Substitutions in an antibody Fv modeled against TonB

The target is the energy transducer TonB from Betaproteobacteria, possibly a single domain of it: MVDPSKCGKPPYPSASQRNEEEGVVTLAFLIGVDGTVLDAKVQKSSGYPELDKAARDGLSLCKFKPATVDGAPEQSWTKMQYVWKLQ

The starting binder is an antibody Fv: VH: EVQLLESGGGLVQPGGSLRLSCAASGFDLFFYGMSWVRQAPGKGLEWVSAILDGDTDPYYADSVKGRFTISRDNSKNTLYLQMNSLRAEDTAVYYCAKARWLTFDLDFWGQGTLVTVSS VL: DIQMTQSPSSLSASVGDRVTITCRASQSIKNGLNWYQQKPGKAPKLLIYAVDDLESGVPSRFSGSGSGTDFTLTISSLQPEDFATYYCQQIHGFKLTFGQGTKVEIK

Structure prediction before any mutation:
Amino acid sequence: MVDPSKCGKPPYPSASQRNEEEGVVTLAFLIGVDGTVLDAKVQKSSGYPELDKAARDGLSLCKFKPATVDGAPEQSWTKMQYVWKLQ
Amino acid sequence: EVQLLESGGGLVQPGGSLRLSCAASGFDLFFYGMSWVRQAPGKGLEWVSAILDGDTDPYYADSVKGRFTISRDNSKNTLYLQMNSLRAEDTAVYYCAKARWLTFDLDFWGQGTLVTVSS
Amino acid sequence: DIQMTQSPSSLSASVGDRVTITCRASQSIKNGLNWYQQKPGKAPKLLIYAVDDLESGVPSRFSGSGSGTDFTLTISSLQPEDFATYYCQQIHGFKLTFGQGTKVEIK
């Protein structure tokens, strides 16, 4: 799980904001034993490539709690939804 | 761990007001989207209002816009629903629900508080 | 506004049956669809998010499919604890509308 206090929101891409683009992207992250993101994929697109890329790239900078096997951290894939909405 | 405890429901006359509270524990309410969802007796779920986080304007269903106000007090870790100009059709159990970070997926729900609007 | 229409509104089934519930959106919601289960007298519980991703602790007999406007919740082999009302919800628009619900009853 990501700690929201240790991870900032990805900035809204300027072109997407001007074009009023919104949507839900599903991301898959490969989480290393130290909690860093080793690989990131867009599993389901929001319908807007710039939104997908911004979420993937921005959330790849976060630290995650790694999966454990018998108390030891282990590399694993995790999924995460991210909702782009304008106010 | 995560708990949501709604309160403030009761019987009120049409045109009256109530404030619902949802005390959160086990997480910092500021960082998560929060929703109010209601269910009239014997009916389905109806989304009422939501906020994504402390920096976004709230959203409202058309049926309550202008009458209801969602807000929160981060120092008390509590979500509120101020309900004004109540109508009989507002009679429902009101649920407080937590979303996952940056989504509207309601992964945790309170047990609800009943609001009855009747003469 | 985006309307969500579930069908059927109710169904009767026996333990072990395969149950299929559909949810149709009035316009494309892409992959912004969740499913919830609600038992009588209880709060709803998230089952499935992003169309087909199971929430933690949800048994693998539950599955979701679909995209755009047409979505399906399937229970491959109904168990006694699955008799409940199921709701879809779209999160694509600003008004996070639910379907009317589908009540699954024992035959």

The site centers on the TonB strand running from Thr78 to Trp84 and continues into a loop bearing Lys85. Around it lie the strand residues Val24, Thr26 and Lys44, the Ser45 to Gly47 loop, and an N-terminal stretch including Pro4 and Lys9. Binder residues carry H: or L: for the heavy or light chain, numbered sequentially along each chain, and unprefixed residues belong to TonB. All structures and binding effects here are computed, not measured.

Each design is built on and compared with the reference, the best design so far. Initially that is the starting Fv, which the model cannot place reliably on TonB.

For H:p.Asp53Ser/L:p.Tyr49Val, the computed result is weaker binding. CDR-H2 loses a negative charge and the light-chain framework loses an aromatic ring. Neither this design nor the reference has a dependable pose, so no contact explains the drop, and either substitution could be responsible.

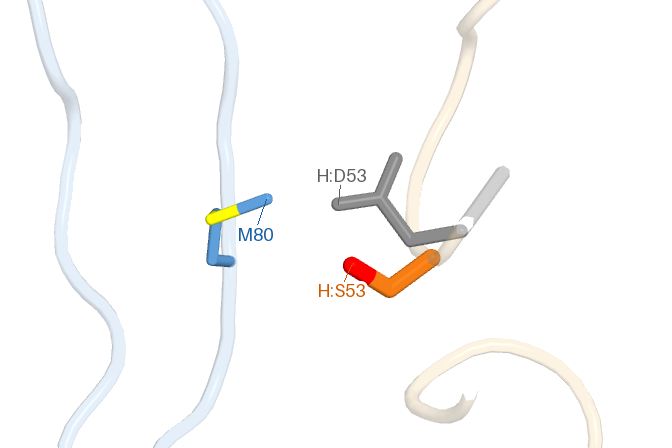
H:p.Asp53Ser near Met80, with the old binder laid onto the new pose; in the close-ups the old side chain is gray, the new one orange and TonB residues blue. Each close-up shows one of several predicted models, with close polar atoms joined by dashes; the text goes by what most predictions agree on, which may be fewer bonds.

L:p.Phe94Leu leaves the predicted hold on TonB about as it was. This CDR-L3 position stays hydrophobic while losing its ring, but with the placement still uncertain, that says little about what it needs. The reference keeps phenylalanine.

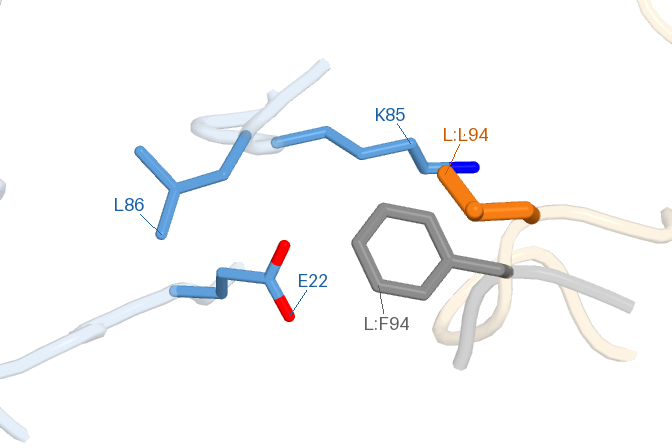
L:p.Phe94Leu with TonB Glu22, Lys85 and Leu86.

Predicted binding after L:p.Asn31Met is reduced. A short polar amide in CDR-L1 becomes a longer, nonpolar side chain. The position may prefer something polar, although there is no trustworthy interface against which to check that idea.

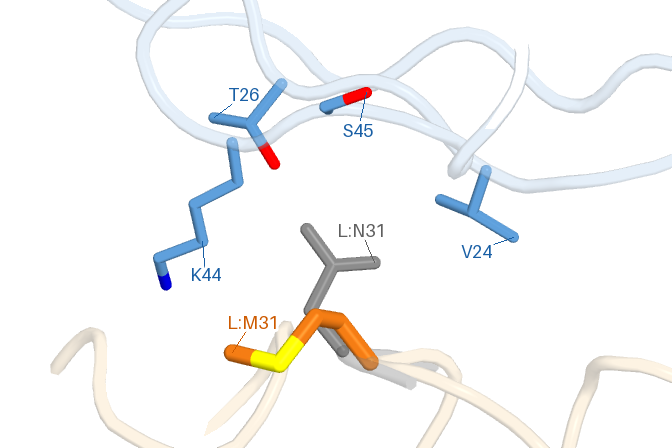
L:p.Asn31Met with TonB Val24, Thr26, Lys44 and Ser45.

The model suggests that L:p.Asp52Tyr/L:p.Gly93Asp loosens binding. CDR-L2 trades a carboxylate for a ring, while CDR-L3 gains a carboxylate in place of a flexible glycine. The pose remains unresolved, and the two effects cannot be separated.

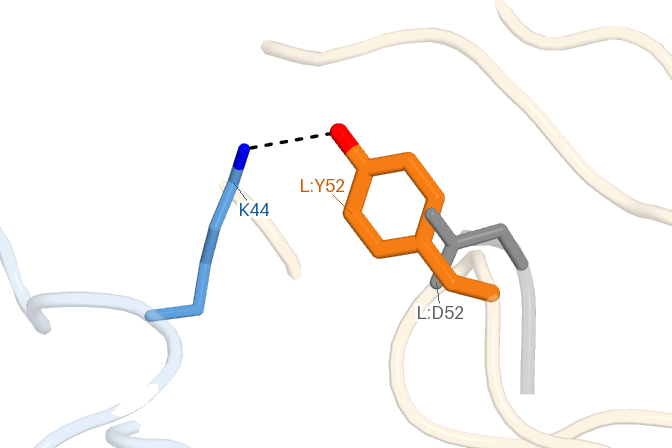
L:p.Asp52Tyr with TonB Lys44.

After H:p.Tyr32Ile/H:p.Tyr59Phe, the Fv is expected to bind more loosely. CDR-H1 loses a whole phenol group and CDR-H2 only a hydroxyl. Both sites become less polar, but no reliable contacts show whether that matters.

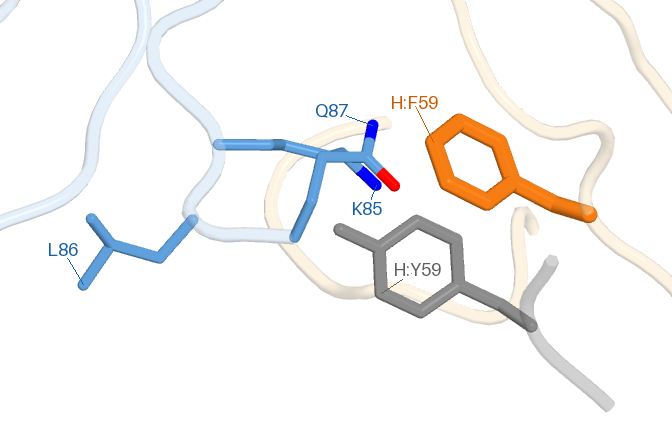
H:p.Tyr59Phe with TonB Lys85, Leu86 and Gln87.

Computed binding by H:p.Trp101Lys/L:p.Gly93Met trails that of the reference. A broad indole in CDR-H3 gives way to a flexible cation, and the CDR-L3 glycine again acquires a side chain. Either could be costly, and the Fv still has no settled orientation.

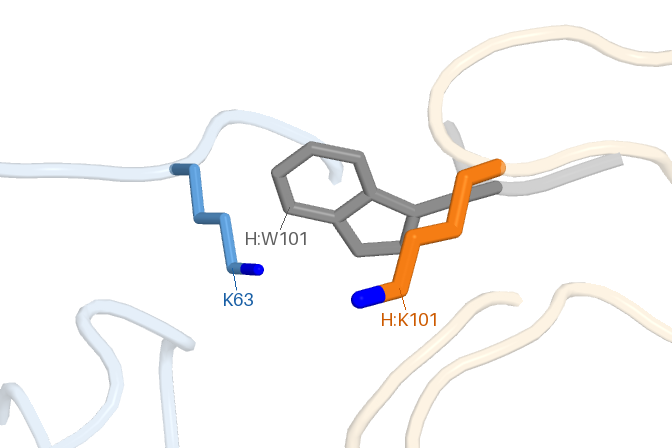
H:p.Trp101Lys with TonB Lys63, the old binder laid onto the new pose.

For L:p.Val51Ala, the computed result is weaker binding. Trimming this CDR-L2 side chain might reduce support for the loop, but that is conjecture without a firm pose.

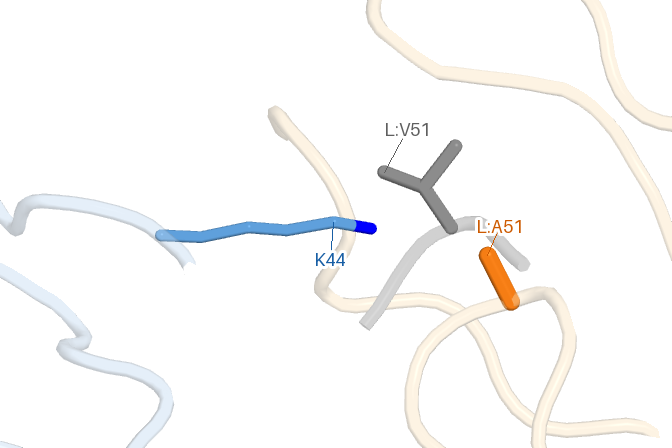
L:p.Val51Ala with TonB Lys44.

H:p.Phe31Gly/H:p.Asp53Gln leaves the predicted hold looser. CDR-H1 loses a ring and CDR-H2 its charge, with no credible docking to interpret. Both designs that neutralize H:Asp53 fare worse, which hints that the acid is useful, though each carries a second substitution.

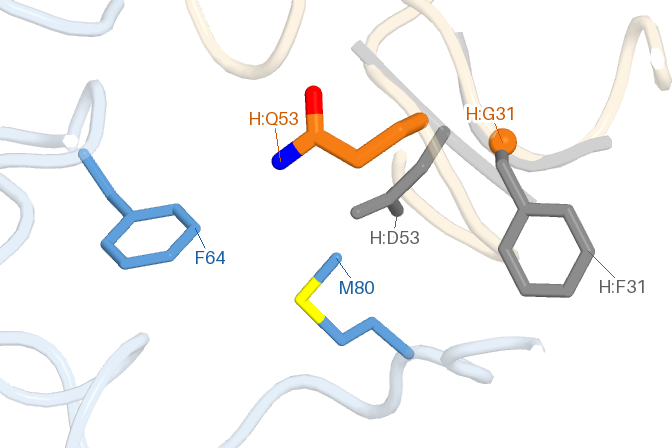
H:p.Phe31Gly/H:p.Asp53Gln with TonB Phe64 and Met80, the old binder laid onto the new pose.

Predicted binding after H:p.Tyr32Val is reduced. Here the CDR-H1 change stands alone, so a branched aliphatic residue does appear poorer than tyrosine, consistent with the isoleucine design. The uncertain pose offers no reason, and the starting Fv remains the reference.

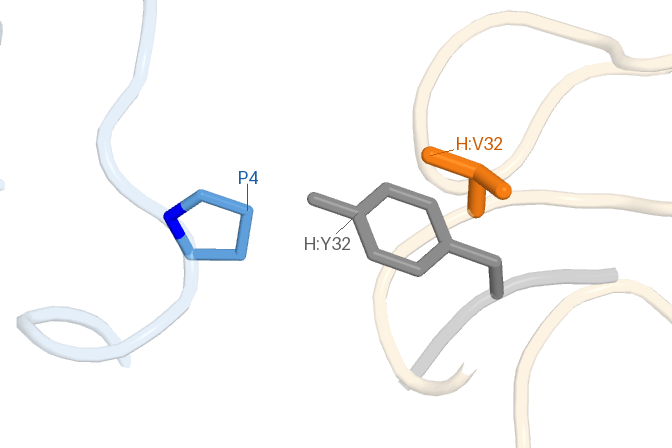
H:p.Tyr32Val with TonB Pro4.

The modeled complex suggests that L:p.Asn31Asp/L:p.Asp53Ala tightens binding. Where the reference had no assignable contacts, the Fv now adopts a defined pose, with L:Asp31 of CDR-L1 against Lys44 and L:Ala53 of CDR-L2 against Lys79. An acid beside a lysine is plausibly favorable and would fit the poorer showing of methionine there, although the contact is packing and not a salt bridge. Alanine can lie against the aliphatic part of a lysine without burying a charge. Neither substitution can take the credit alone, and the pair becomes the reference.

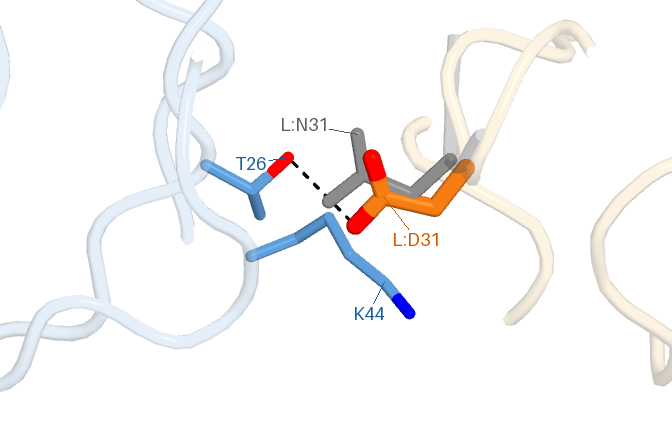
L:p.Asn31Asp with TonB Thr26 and Lys44, the old binder laid onto the new pose.

After H:p.Thr103Ser, the Fv is expected to bind much as before. The CDR-H3 threonine rests against Met80, whereas serine, lacking the methyl, hydrogen bonds to the backbone of Gln81. The H:Asp55 backbone also picks up a hydrogen bond to Gln87. The polar gains may simply offset the lost packing, and threonine stays.

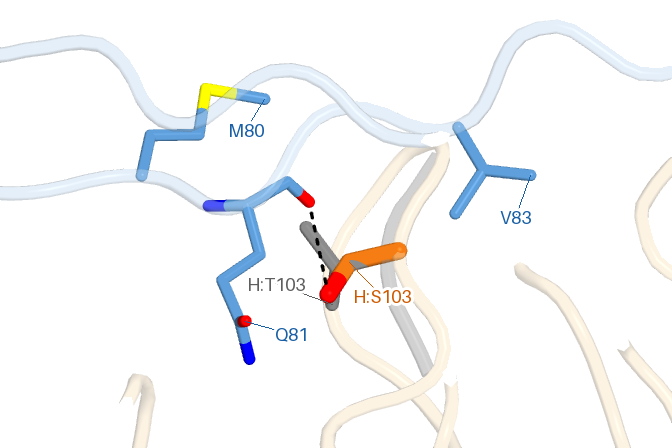
H:p.Thr103Ser with TonB Met80, Gln81 and Val83.

Computed binding by H:p.Phe31Tyr/H:p.Tyr32Asn surpasses that of the reference. Both CDR-H1 rings previously lay against Pro4. H:Tyr31 preserves that contact, a familiar pairing of aromatic and proline rings, while H:Asn32 has no lasting contact with TonB. The contacts therefore do not explain the gain. A ring at H:32 is evidently dispensable in this background, and polarity might distinguish asparagine from valine and isoleucine, but those were tried in a different context. Both substitutions carry forward.

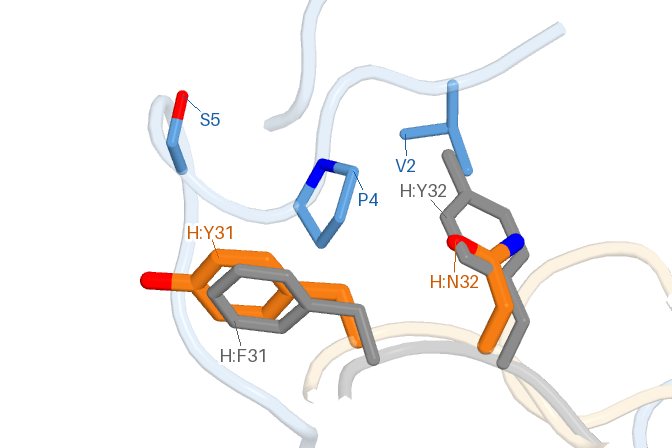
H:p.Phe31Tyr/H:p.Tyr32Asn with TonB Val2, Pro4 and Ser5.

For H:p.Asp107Leu, the computed result is weaker binding. Neither side chain at this CDR-H3 position engages TonB consistently. Elsewhere, H:Tyr31 lets go of Pro4, while the H:Asp55 backbone bond to Gln87 appears again. The effect looks indirect, perhaps because the aspartate helps organize the base of the loop, and the reference retains it.

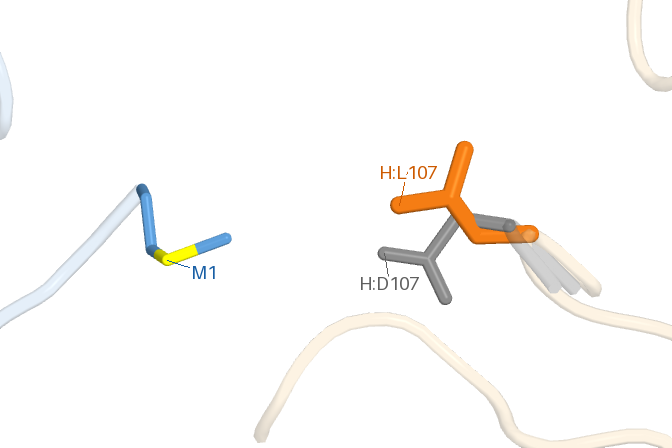
H:p.Asp107Leu with TonB Met1.

L:p.Gly32Asn leaves the predicted hold much tighter. The CDR-L1 glycine only grazes Gln81, whereas asparagine reaches Val24 and packs against it. H:Thr103 also gains contact with Gln81. The likely reading is that a modest side chain fills an empty space and helps seat both chains against the strands. This large gain belongs to a single substitution, which joins the reference.

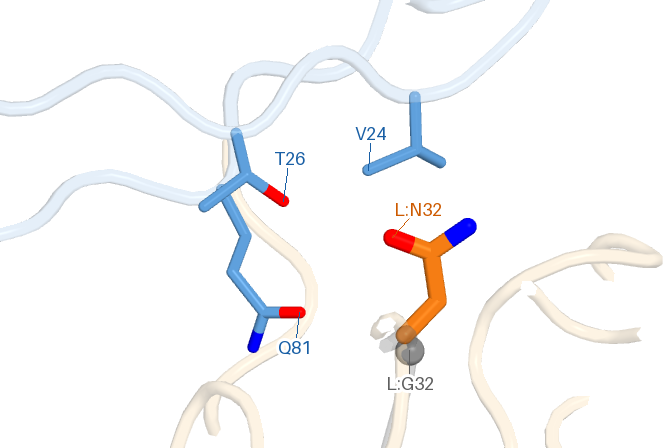
L:p.Gly32Asn with TonB Val24, Thr26 and Gln81.

Predicted binding after H:p.Leu102Gly is improved. The CDR-H3 leucine packs against Lys9 and Tyr82 and makes a main-chain hydrogen bond with the backbone of Val83. Glycine gives up the packing but keeps the bond. Meanwhile H:Trp101 gains contact with Met80, and L:Ala53 regains the Lys79 contact seen when it was introduced. Removing bulk may let the loop settle more comfortably along the strand. The substitution is kept.

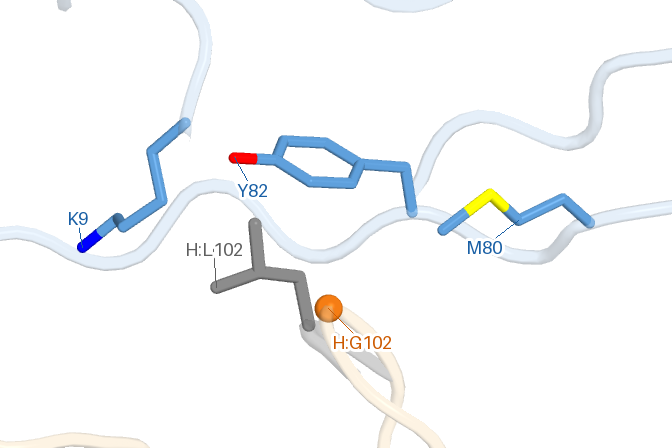
H:p.Leu102Gly with TonB Lys9, Met80 and Tyr82.

That design is the best overall, with a confidently modeled interface and far better predicted binding than the start. It carries H:p.Phe31Tyr/H:p.Tyr32Asn/H:p.Leu102Gly and L:p.Asn31Asp/L:p.Gly32Asn/L:p.Asp53Ala.

Its sequence is: VH: EVQLLESGGGLVQPGGSLRLSCAASGFDLFYNGMSWVRQAPGKGLEWVSAILDGDTDPYYADSVKGRFTISRDNSKNTLYLQMNSLRAEDTAVYYCAKARWGTFDLDFWGQGTLVTVSS VL: DIQMTQSPSSLSASVGDRVTITCRASQSIKDNLNWYQQKPGKAPKLLIYAVDALESGVPSRFSGSGSGTDFTLTISSLQPEDFATYYCQQIHGFKLTFGQGTKVEIK

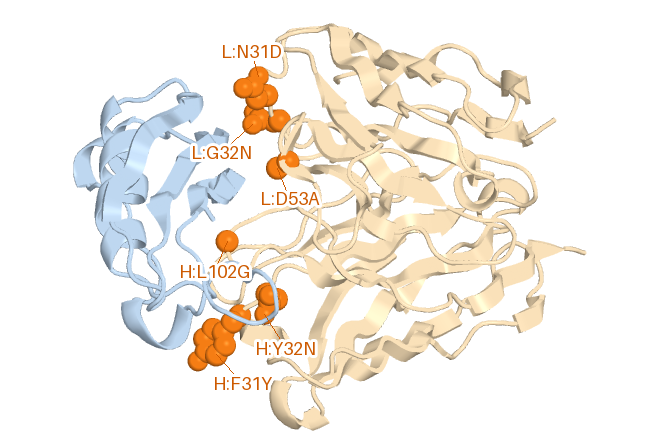
The final complex, with TonB pale blue, the Fv pale orange and side chains that differ from the start as orange spheres.

The predictions favor a binder that lays CDR-H3 along the Met80 to Val83 strand. That calls for a large aromatic at H:101, where tryptophan contacts Val2, Pro4, Gly8, Lys9, Leu59 and Met80, followed by glycine at H:102 bonding to the Val83 backbone. Threonine or serine serves at H:103. Hydrophobic H:Leu52 and H:Phe104 cover Val83, while H:Asp105 and L:Asn34 hydrogen bond to Gln81, with L:Ile91 packed against it. The clearest single gain comes from asparagine at L:32, filling the space by Val24.

Around this core, the models pair TonB lysines with acids and packing partners. H:Asp53 and H:Asp55 form salt bridges with Lys9. L:Asp52 does so with Lys79, which L:Tyr49 and L:Ala53 flank. L:Asp31 and L:Lys30 lie against Lys44, with L:Lys30 also bonding to the backbone of Ser45 and Ser46, and H:Tyr59 and L:Phe94 rest on Lys85.

The predictions disfavor methionine at L:31, alanine at L:51, valine at H:32 and leucine at H:107, and prefer glycine to leucine at H:102. They also caution against removing H:Trp101, H:Asp53, L:Asp52 or L:Tyr49, although that advice rests on the final contacts and on paired substitutions made before the Fv had a reliable pose.